# Designing an antibody Fv against a Staphylococcus cyclophilin-like protein

The target is a cyclophilin-like domain-containing protein from Staphylococcus.

Target sequence: MTHISLTIQDKTYDATLYDNPTTHQLSTLLPLTITMNELHGNEKYHTLDTTLPTNAEAVRTIKTGDFMLYGDNTLVLFYQDFSTPYTYTKLGKLNDTTDLENLLGHGNVTITISKAE

Starting Fv, with heavy (H:) and light (L:) chains each numbered sequentially: VH: EVQLVESGGGLVQPGGSLRLSCVASGLTISKYAFSWVRQAPGKGLEWVSAISSSGGITYYSDSVKGRFTISRDSSMNTLYLQMDSLRVEDTAVYFCARGSGYDDDSEYFVLLSFSYWGQGTLVTVSS VL: QSVVTQPPSVSAAPGQKVTISCSGGSFNIGNGVVSWYQQLPGTAPKLLIYDNDERPSGIPDRFSGSKSGTSATLDITGLQTGDEADYYCGTELRYSLPYVFGGGTKLTVL

In silico complex, binder last:
Amino acid sequence: MTHISLTIQDKTYDATLYDNPTTHQLSTLLPLTITMNELHGNEKYHTLDTTLPTNAEAVRTIKTGDFMLYGDNTLVLFYQDFSTPYTYTKLGKLNDTTDLENLLGHGNVTITISKAE
Amino acid sequence: EVQLVESGGGLVQPGGSLRLSCVASGLTISKYAFSWVRQAPGKGLEWVSAISSSGGITYYSDSVKGRFTISRDSSMNTLYLQMDSLRVEDTAVYFCARGSGYDDDSEYFVLLSFSYWGQGTLVTVSS
Amino acid sequence: QSVVTQPPSVSAAPGQKVTISCSGGSFNIGNGVVSWYQQLPGTAPKLLIYDNDERPSGIPDRFSGSKSGTSATLDITGLQTGDEADYYCGTELRYSLPYVFGGGTKLTVL
């Protein structure tokens, strides 16, 4: 497992990447500064200009702080707990989600993803 | 008992405008996402436009974007489709359809399916 | 061309089984959720299957849905003449467009 940082405004969240082909290739793109779009008060998403390896599975239950890939190019950061019928490739999770929703807001947000130092 | 009743269809010339209405009964329109779906004569279903349950998010197919506007009036429990700059290829029966919305146990909403449909209203765009 | 594709027609005799396919890709059927609609001649569509394989109240269990990979299937068993209709699959284009329909399949009961 690899530690990464997600920075939103001036707050940095520690996150753990799972160890799989998808996260290995994602790590080669870091640091990555992206504007994430809002979907329905549940999640932020960003479509990459490139594709990643996929291993989509039925995750069934989403937890706040889950970080996933939809299709082969769309990064998703969840900030609500809910059940989902969709399949995703798991990437990782934020280790502490304190104040996450407030900091993300319900509109577009700029996030910097970097390797932990 | 849920009913959706469309009206406002008719014959119009290219470049003209029409406003379609969909009056709902048996449900509160602001609790659900809604779509307009059209079907040209002898053709399949085509999704046209959607509005979220909050009314804050609207979507349009590429074929109508910039020309059609979806809206609603919660006090009249009515969904609208304003159609401007109409073209011959817009000729179709237009249905309003309720998206899968909240059930009593869910605060999350996505457009997964259309559980209720109106009877449709015919729009003919012809010189 | 439709993002998801269906055979234009299928046919079978009363009492038999028919299978209607809906083929797409990872962004729709593969990772997404499929619904099925029945449109009887001269009527509005009716929801048959949602959430890949769930039936709304009032839909008999001889209608069943399933999904494998990037393809979905509607099975109709015990065919009746009243099942003669057009059948559409639909799916969300997650993170893109809210919805897309397949081209439709005309079922003839012979």
């Amino acid at each position: 497992m690899t530690h990464i940082s997600l920075t939103i405004q001036d707050k940095t969240y520690d996150a753990t990447l799972y160890d799989n082909p998808t996260t290995h290739q994602l790590s080669t793109l870091l640091p990555l500064t992206i504007t994430m779009n809002e979907l329905h008060g549940n999640e932020k998403y960003h479509t990459l200009d490139t594709t990643l390896p996929t291993n989509a599975e039925a995750v069934r239950t989403i937890k706040t702080g889950d970080f996933m890939l939809y299709g082969d190019n769309t990064l998703v950061l969840f900030y609500q707990d809910f059940s989902t019928p969709y399949t995703y490739t798991k990437l990782g999770k934020l280790n502490d989600t304190t104040d996450l929703e407030n900091l993300l807001g319900h509109g577009n947000v700029t996030i910097t993803i970097s390797k932990a130092e | 008992e849920v009913q959706l009743v469309e009206s406002g269809g008719g014959l119009v010339q290219p470049g003209g405008s029409l406003r379609l209405s969909c009056v709902a009964s048996g449900l509160t329109i602001s609790k659900y996402a809604f779509s307009w779906v059209r079907q040209a004569p002898g053709k399949g279903l085509e999704w046209v436009s959607a509005i979220s349950s909050s009314g804050g998010i609207t979507y349009y197919s590429d074929s109508v974007k910039g020309r059609f506007t979806i809206s609603r009036d919660s006090s009249m429990n009515t969904l609208y489709l304003q159609m401007d700059s109409l073209r011959v290829e817009d000729t179709a029966v237009y249905f309003c359809a309720r998206g899968s919305g909240y059930d009593d146990d869910s605060e999350y909403f996505v457009l997964l399916s259309f559980s209720y449909w109106g009877q449709g209203t015919l729009v003919t765009v012809s010189s | 061309q439709s993002v998801v594709t269906q055979p234009p027609s299928v046919s079978a005799a009363p009492g038999q089984k028919v299978t209607i396919s809906c083929s797409g890709g990872s962004f729709n059927i593969g990772n997404g959720v499929v619904s099925w609609y029945q449109q009887l001649p001269g009527t509005a569509p009716k929801l048959l299957i949602y959430d890949n394989d769930e039936r709304p109240s009032g839909i008999p269990d001889r209608f069943s849905g399933s999904k494998s990979g990037t393809s979905a299937t509607l099975d109709i068993t015990g065919l009746q003449t009243g099942d003669e209709a057009d059948y559409y699959c639909g799916t969300e284009l997650r993170y893109s467009l809210p919805y897309v329909f397949g081209g439709g399949t005309k079922l003839t009961v012979l």

Every structure, and every verdict on whether a mutation strengthens, weakens or preserves binding, is computed rather than measured.

## CDR-L3 and its neighboring loops

Variant 1: What happens when L:N28I in CDR-L1 is paired with L:Y95R in CDR-L3?

Prediction: Computed binding goes down sharply. In the starting design, our first reference, L:N28 only grazes target Y70, but L:Y95 nestles among target L39, E43, Y45, Y70, T74 and V76 and hydrogen-bonds to E43 and Y88. Arginine may suit this largely nonpolar site poorly, though the variant yields no reliable structure to check.

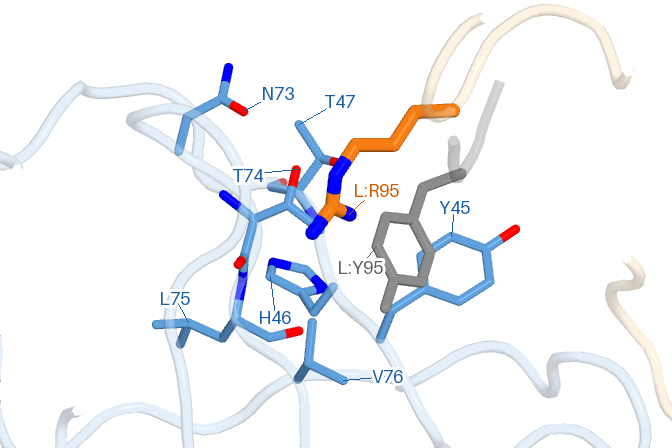
L:Y95R overlaid on the reference pose near target Y45, T74 and V76, with the old side chain gray, the new one orange and the target blue. These views use one predicted model apiece and draw its polar contacts as dashes; the text goes by what most predictions agree on, which may be fewer bonds.

Variant 2: How do H:V110L in CDR-H3, L:V33S in CDR-L1 and L:Y95Q fare together?

Prediction: They score far below the reference, and the Fv cannot be placed with confidence. Originally, H:V110 brushes target H40 and L:V33 rests on target P85 and Y86. Both light-chain mutations exchange packing surface for polar groups, so either could be costly.

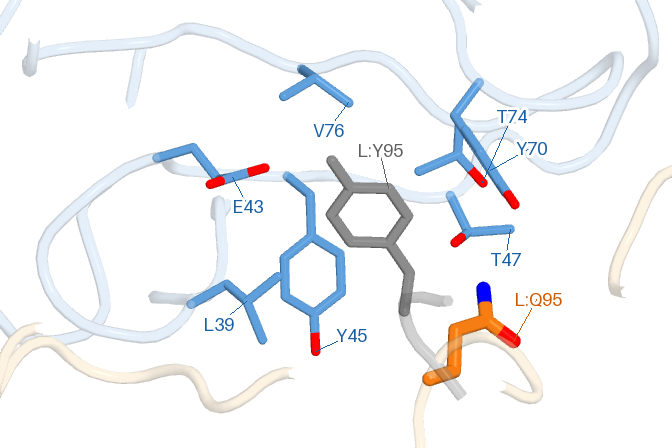
L:Y95Q overlaid on the reference pose among target L39, E43, Y45 and Y70.

Variant 3: What about H:Y108F in CDR-H3, L:N31D in CDR-L1 and L:Y95F?

Prediction: The trio is predicted to destabilize the complex severely, leaving its geometry uncertain. In the reference, H:Y108 lies against target F82, while L:N31 touches target Y70 and hydrogen-bonds to T87. Shapes change little, which suggests that a missing hydroxyl or the added charge matters.

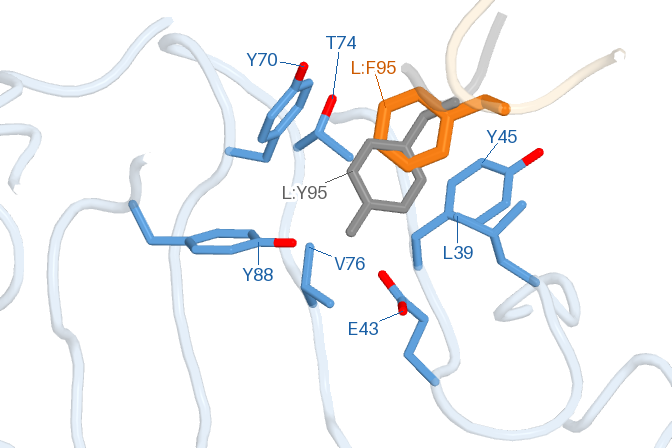
L:Y95F with target E43, Y45, Y70 and Y88.

Variant 4: What if L:Y95F comes with the adjacent L:R94N instead?

Prediction: Computed binding again goes far down, with no dependable pose. L:R94 normally forms a salt bridge with target E43 and leans on Y70 and Y86. Asparagine lacks its charge, and phenylalanine cannot make the hydroxyl bonds of L:Y95. Both would weaken the hold on E43, but their effects cannot be separated.

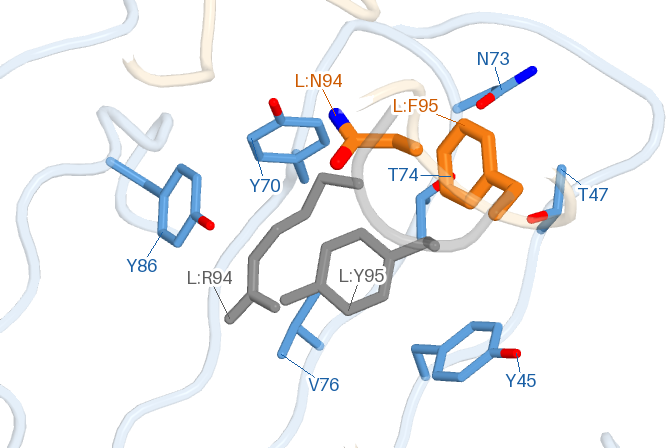
L:Y95F and L:R94N overlaid on the reference pose near target Y45, Y70 and Y86.

## CDR-L2 and target P85

Variant 5: What does L:D51F in CDR-L2 do alone?

Prediction: It is predicted to improve binding. The aspartate hardly reaches target P85, whereas phenylalanine settles against it, and aromatic faces generally pair well with proline rings. Other contacts also shift: L:R94 gains packing on target L39, while H:L112 loses target Y86. This variant becomes the reference.

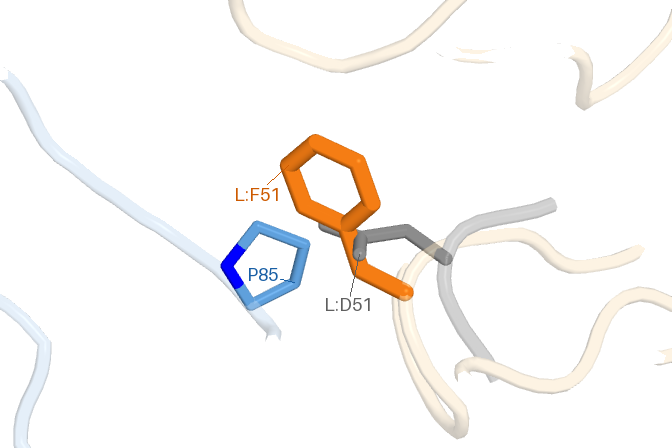
L:D51F beside target P85.

## CDR-L3 and the target's strands

Variant 6: How does the single mutation L:Y95V compare?

Prediction: It scores far below the reference, and no trustworthy pose emerges. Valine is hydrophobic, but probably too short to span the site from target L39 to Y70 as tyrosine does.

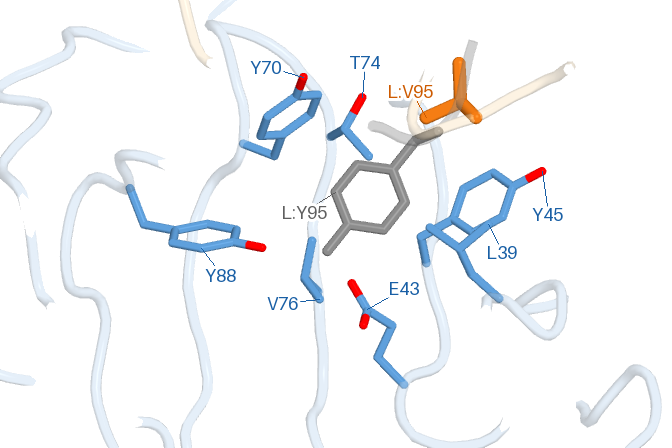
L:Y95V among target L39, Y45, Y70 and V76.

Variant 7: What about a longer, flexible side chain, with L:Y95M?

Prediction: This is predicted to impair binding greatly. Its contacts are unresolved, but methionine offers neither a flat ring nor a hydroxyl for target E43 and Y88. Hydrophobic bulk alone seems insufficient.

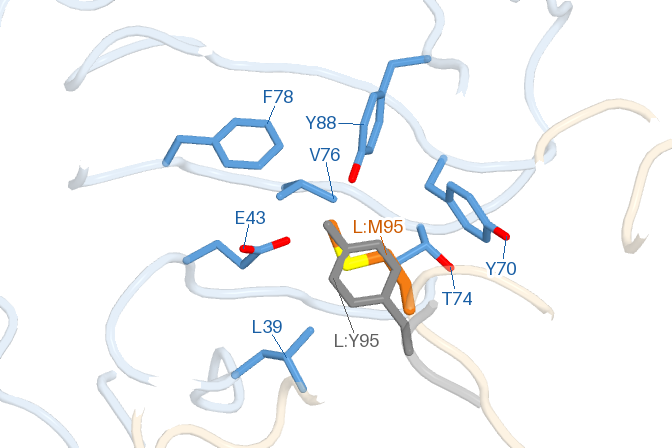
L:Y95M overlaid on the reference pose near target E43, V76, F78 and Y88.

Variant 8: And what does L:Y95G do?

Prediction: Computed binding goes down steeply, again without a credible pose. Glycine has no side chain, so it presumably leaves the tyrosine's site empty and may loosen the loop. The reference keeps L:Y95.

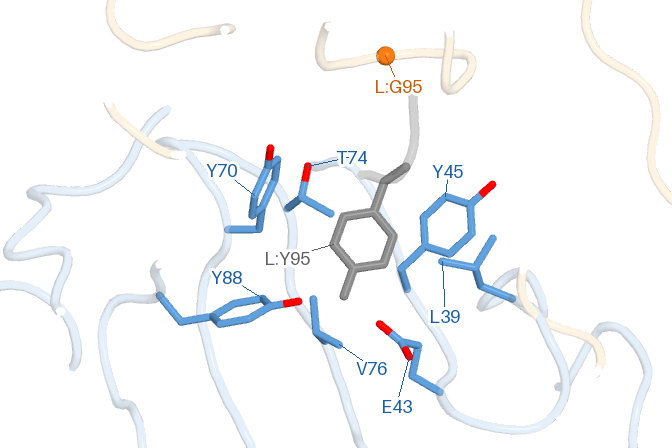
L:Y95G with target L39, E43, Y70 and Y88.

## CDR-H2, CDR-L1 and the target's loops

Variant 9: What follows from H:I57Y in CDR-H2, L:N28S in CDR-L1 and L:L97N in CDR-L3?

Prediction: Together they are predicted to stabilize the complex, and all three carry forward. None of these positions contacts the target consistently in the preceding reference. Now H:Y57 reaches target H40, plausibly because its ring extends farther, while the other two remain out of steady contact. H:Y102 also settles onto target S83, T84 and P85 as L:F51 leaves P85. No single mutation can take the credit.

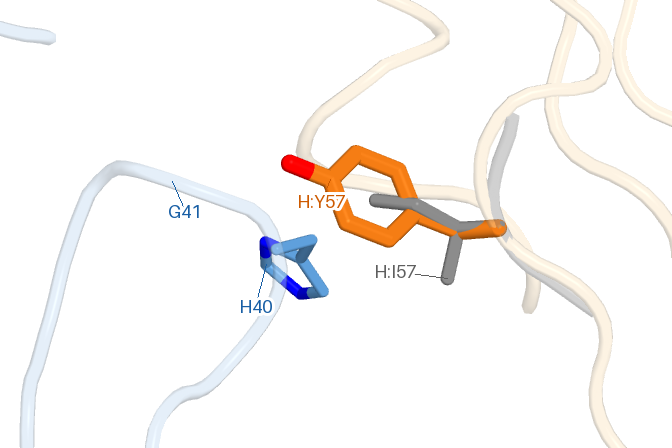
H:I57Y near target H40 and G41, with the previous binder overlaid on the new pose.

Variant 10: What is the effect of L:G30L in CDR-L1?

Prediction: The variant scores below the reference and is dropped. The glycine's backbone hydrogen bond to target T87 gives way to a glancing touch, and L:F27 loses its backbone bond to target Y70. Although L:N31 gains a bond to T87, leucine may disturb the loop's fit.

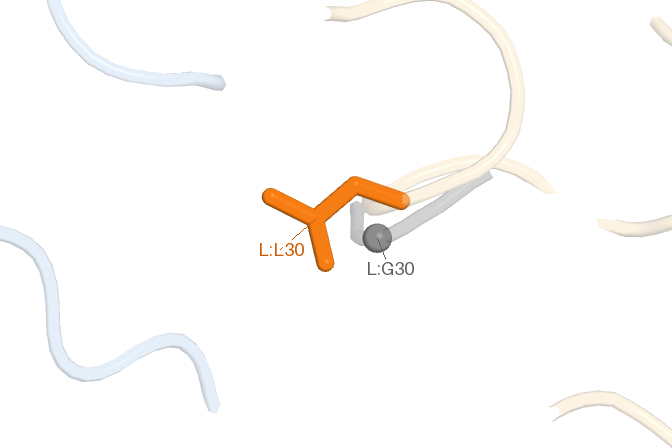
Close-up of L:G30L, with no target residue near enough to draw.

Variant 11: How does H:Y59G in CDR-H2 fare?

Prediction: Computed binding goes down, so the tyrosine stays. H:Y59 only skims target H40, yet with glycine that touch disappears, the pose shifts, and H:Y102 leaves target S83, T84 and P85. Despite some new light-chain contacts, the result suggests that the ring helps orient the heavy chain.

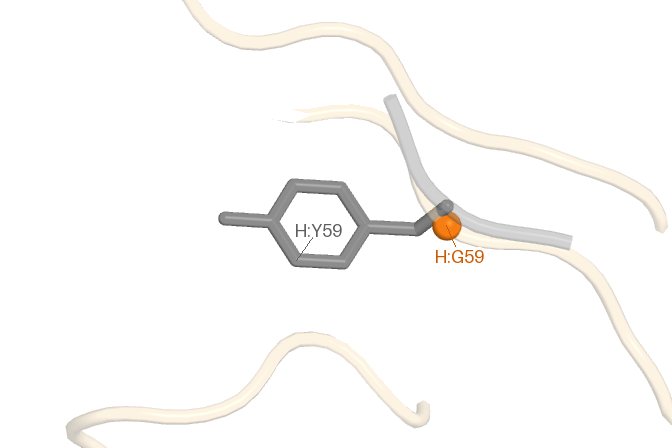
H:Y59G, with the previous binder overlaid on the new pose.

## CDR-H3 and the light-chain loops

Variant 12: What do H:S100D in CDR-H3 and L:P98T in CDR-L3 do together?

Prediction: Computed binding goes up, and this becomes the reference. Neither position touches the target steadily before or after, so direct contacts do not explain the gain. Elsewhere, H:V110 now meets target H40, L:R94 regains target L39, and L:N97 hydrogen-bonds to target Y45. One or both mutations may act through loop shape.

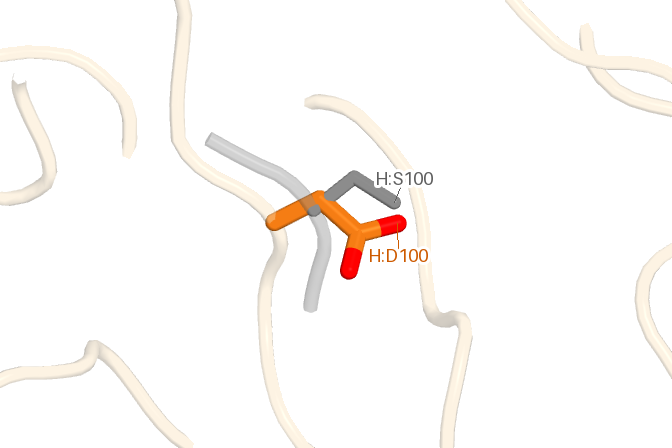
Close-up of H:S100D, with no target residue near enough to draw.

Variant 13: What comes of H:E107I in CDR-H3, L:S26A in CDR-L1 and L:Y95I?

Prediction: The combination is predicted to destabilize the complex greatly and is set aside. H:I107 loses the glutamate's faint touch on target H40, while L:A26 sits more snugly on target G71 and D72. L:I95 retains only target Y45 and Y70, giving up the hydrogen bonds to E43 and Y88. That is the likeliest cause, although H:Y57 also loses its packing on H40 and H:Y59 its hydrogen bond there.

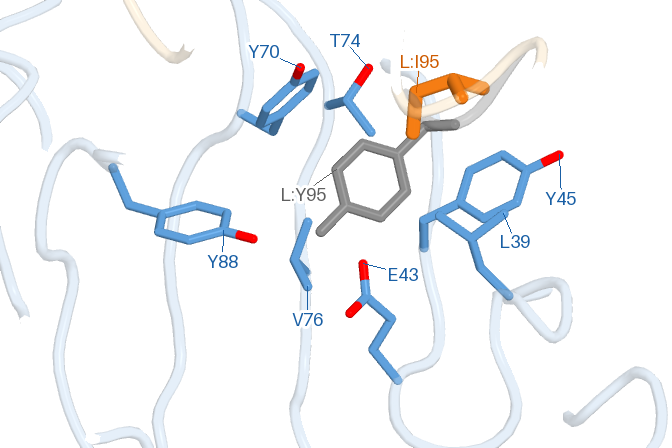
L:Y95I among target E43, Y45, Y70 and Y88.

Variant 14: What happens when L:G30L is combined with H:G101P in CDR-H3?

Prediction: Computed binding is about unchanged, and the reference stands. Neither H:G101 nor H:P101 makes a lasting contact. This time L:L30 keeps the backbone bond to target T87 and reaches T54 and A56, perhaps offsetting the contacts L:F27 loses with target Y70 and G71. The reference has changed since variant 10, so the proline may not explain the difference.

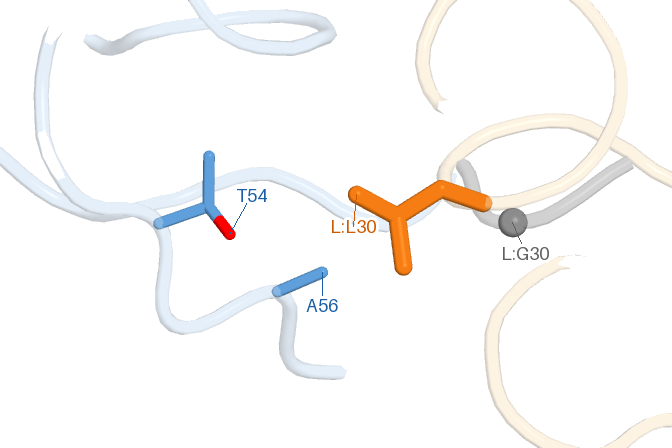
L:G30L beside target T54 and A56.

## The whole interface

The best design, variant 12, scores far above the start and has a confidently predicted interface. It carries H:I57Y, H:S100D, L:N28S, L:D51F, L:L97N and L:P98T.

Final sequence: VH: EVQLVESGGGLVQPGGSLRLSCVASGLTISKYAFSWVRQAPGKGLEWVSAISSSGGYTYYSDSVKGRFTISRDSSMNTLYLQMDSLRVEDTAVYFCARGDGYDDDSEYFVLLSFSYWGQGTLVTVSS VL: QSVVTQPPSVSAAPGQKVTISCSGGSFSIGNGVVSWYQQLPGTAPKLLIYFNDERPSGIPDRFSGSKSGTSATLDITGLQTGDEADYYCGTELRYSNTYVFGGGTKLTVL

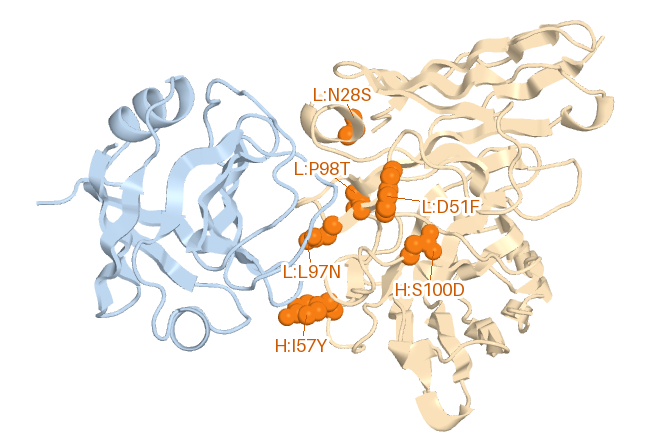
The final complex, with the target pale blue, the binder pale orange and the mutated side chains as orange spheres.

Above all, the predictions favor tyrosine at L:95, with its ring on the target's strands and its hydroxyl near target E43 and Y88. Every variant replacing it fares far worse, although only valine, methionine and glycine are tested alone. Around it, the modelled interface uses positively charged L:R94 against target E43, nonpolar L:V33 on P85 and Y86, and CDR-L1 hydrogen bonds to Y70 and T87.

On the target's loops, the predictions favor aromatic side chains: H:Y57, H:Y59 and H:Y108 around H40, and H:Y102 and H:F109 around P85. They also prefer phenylalanine to aspartate at L:51, and support H:D100 with L:T98 as a pair. They argue against replacing L:Y95, stripping the side chain from H:Y59, or adding bulk at L:30 when it costs the backbone bond to target T87.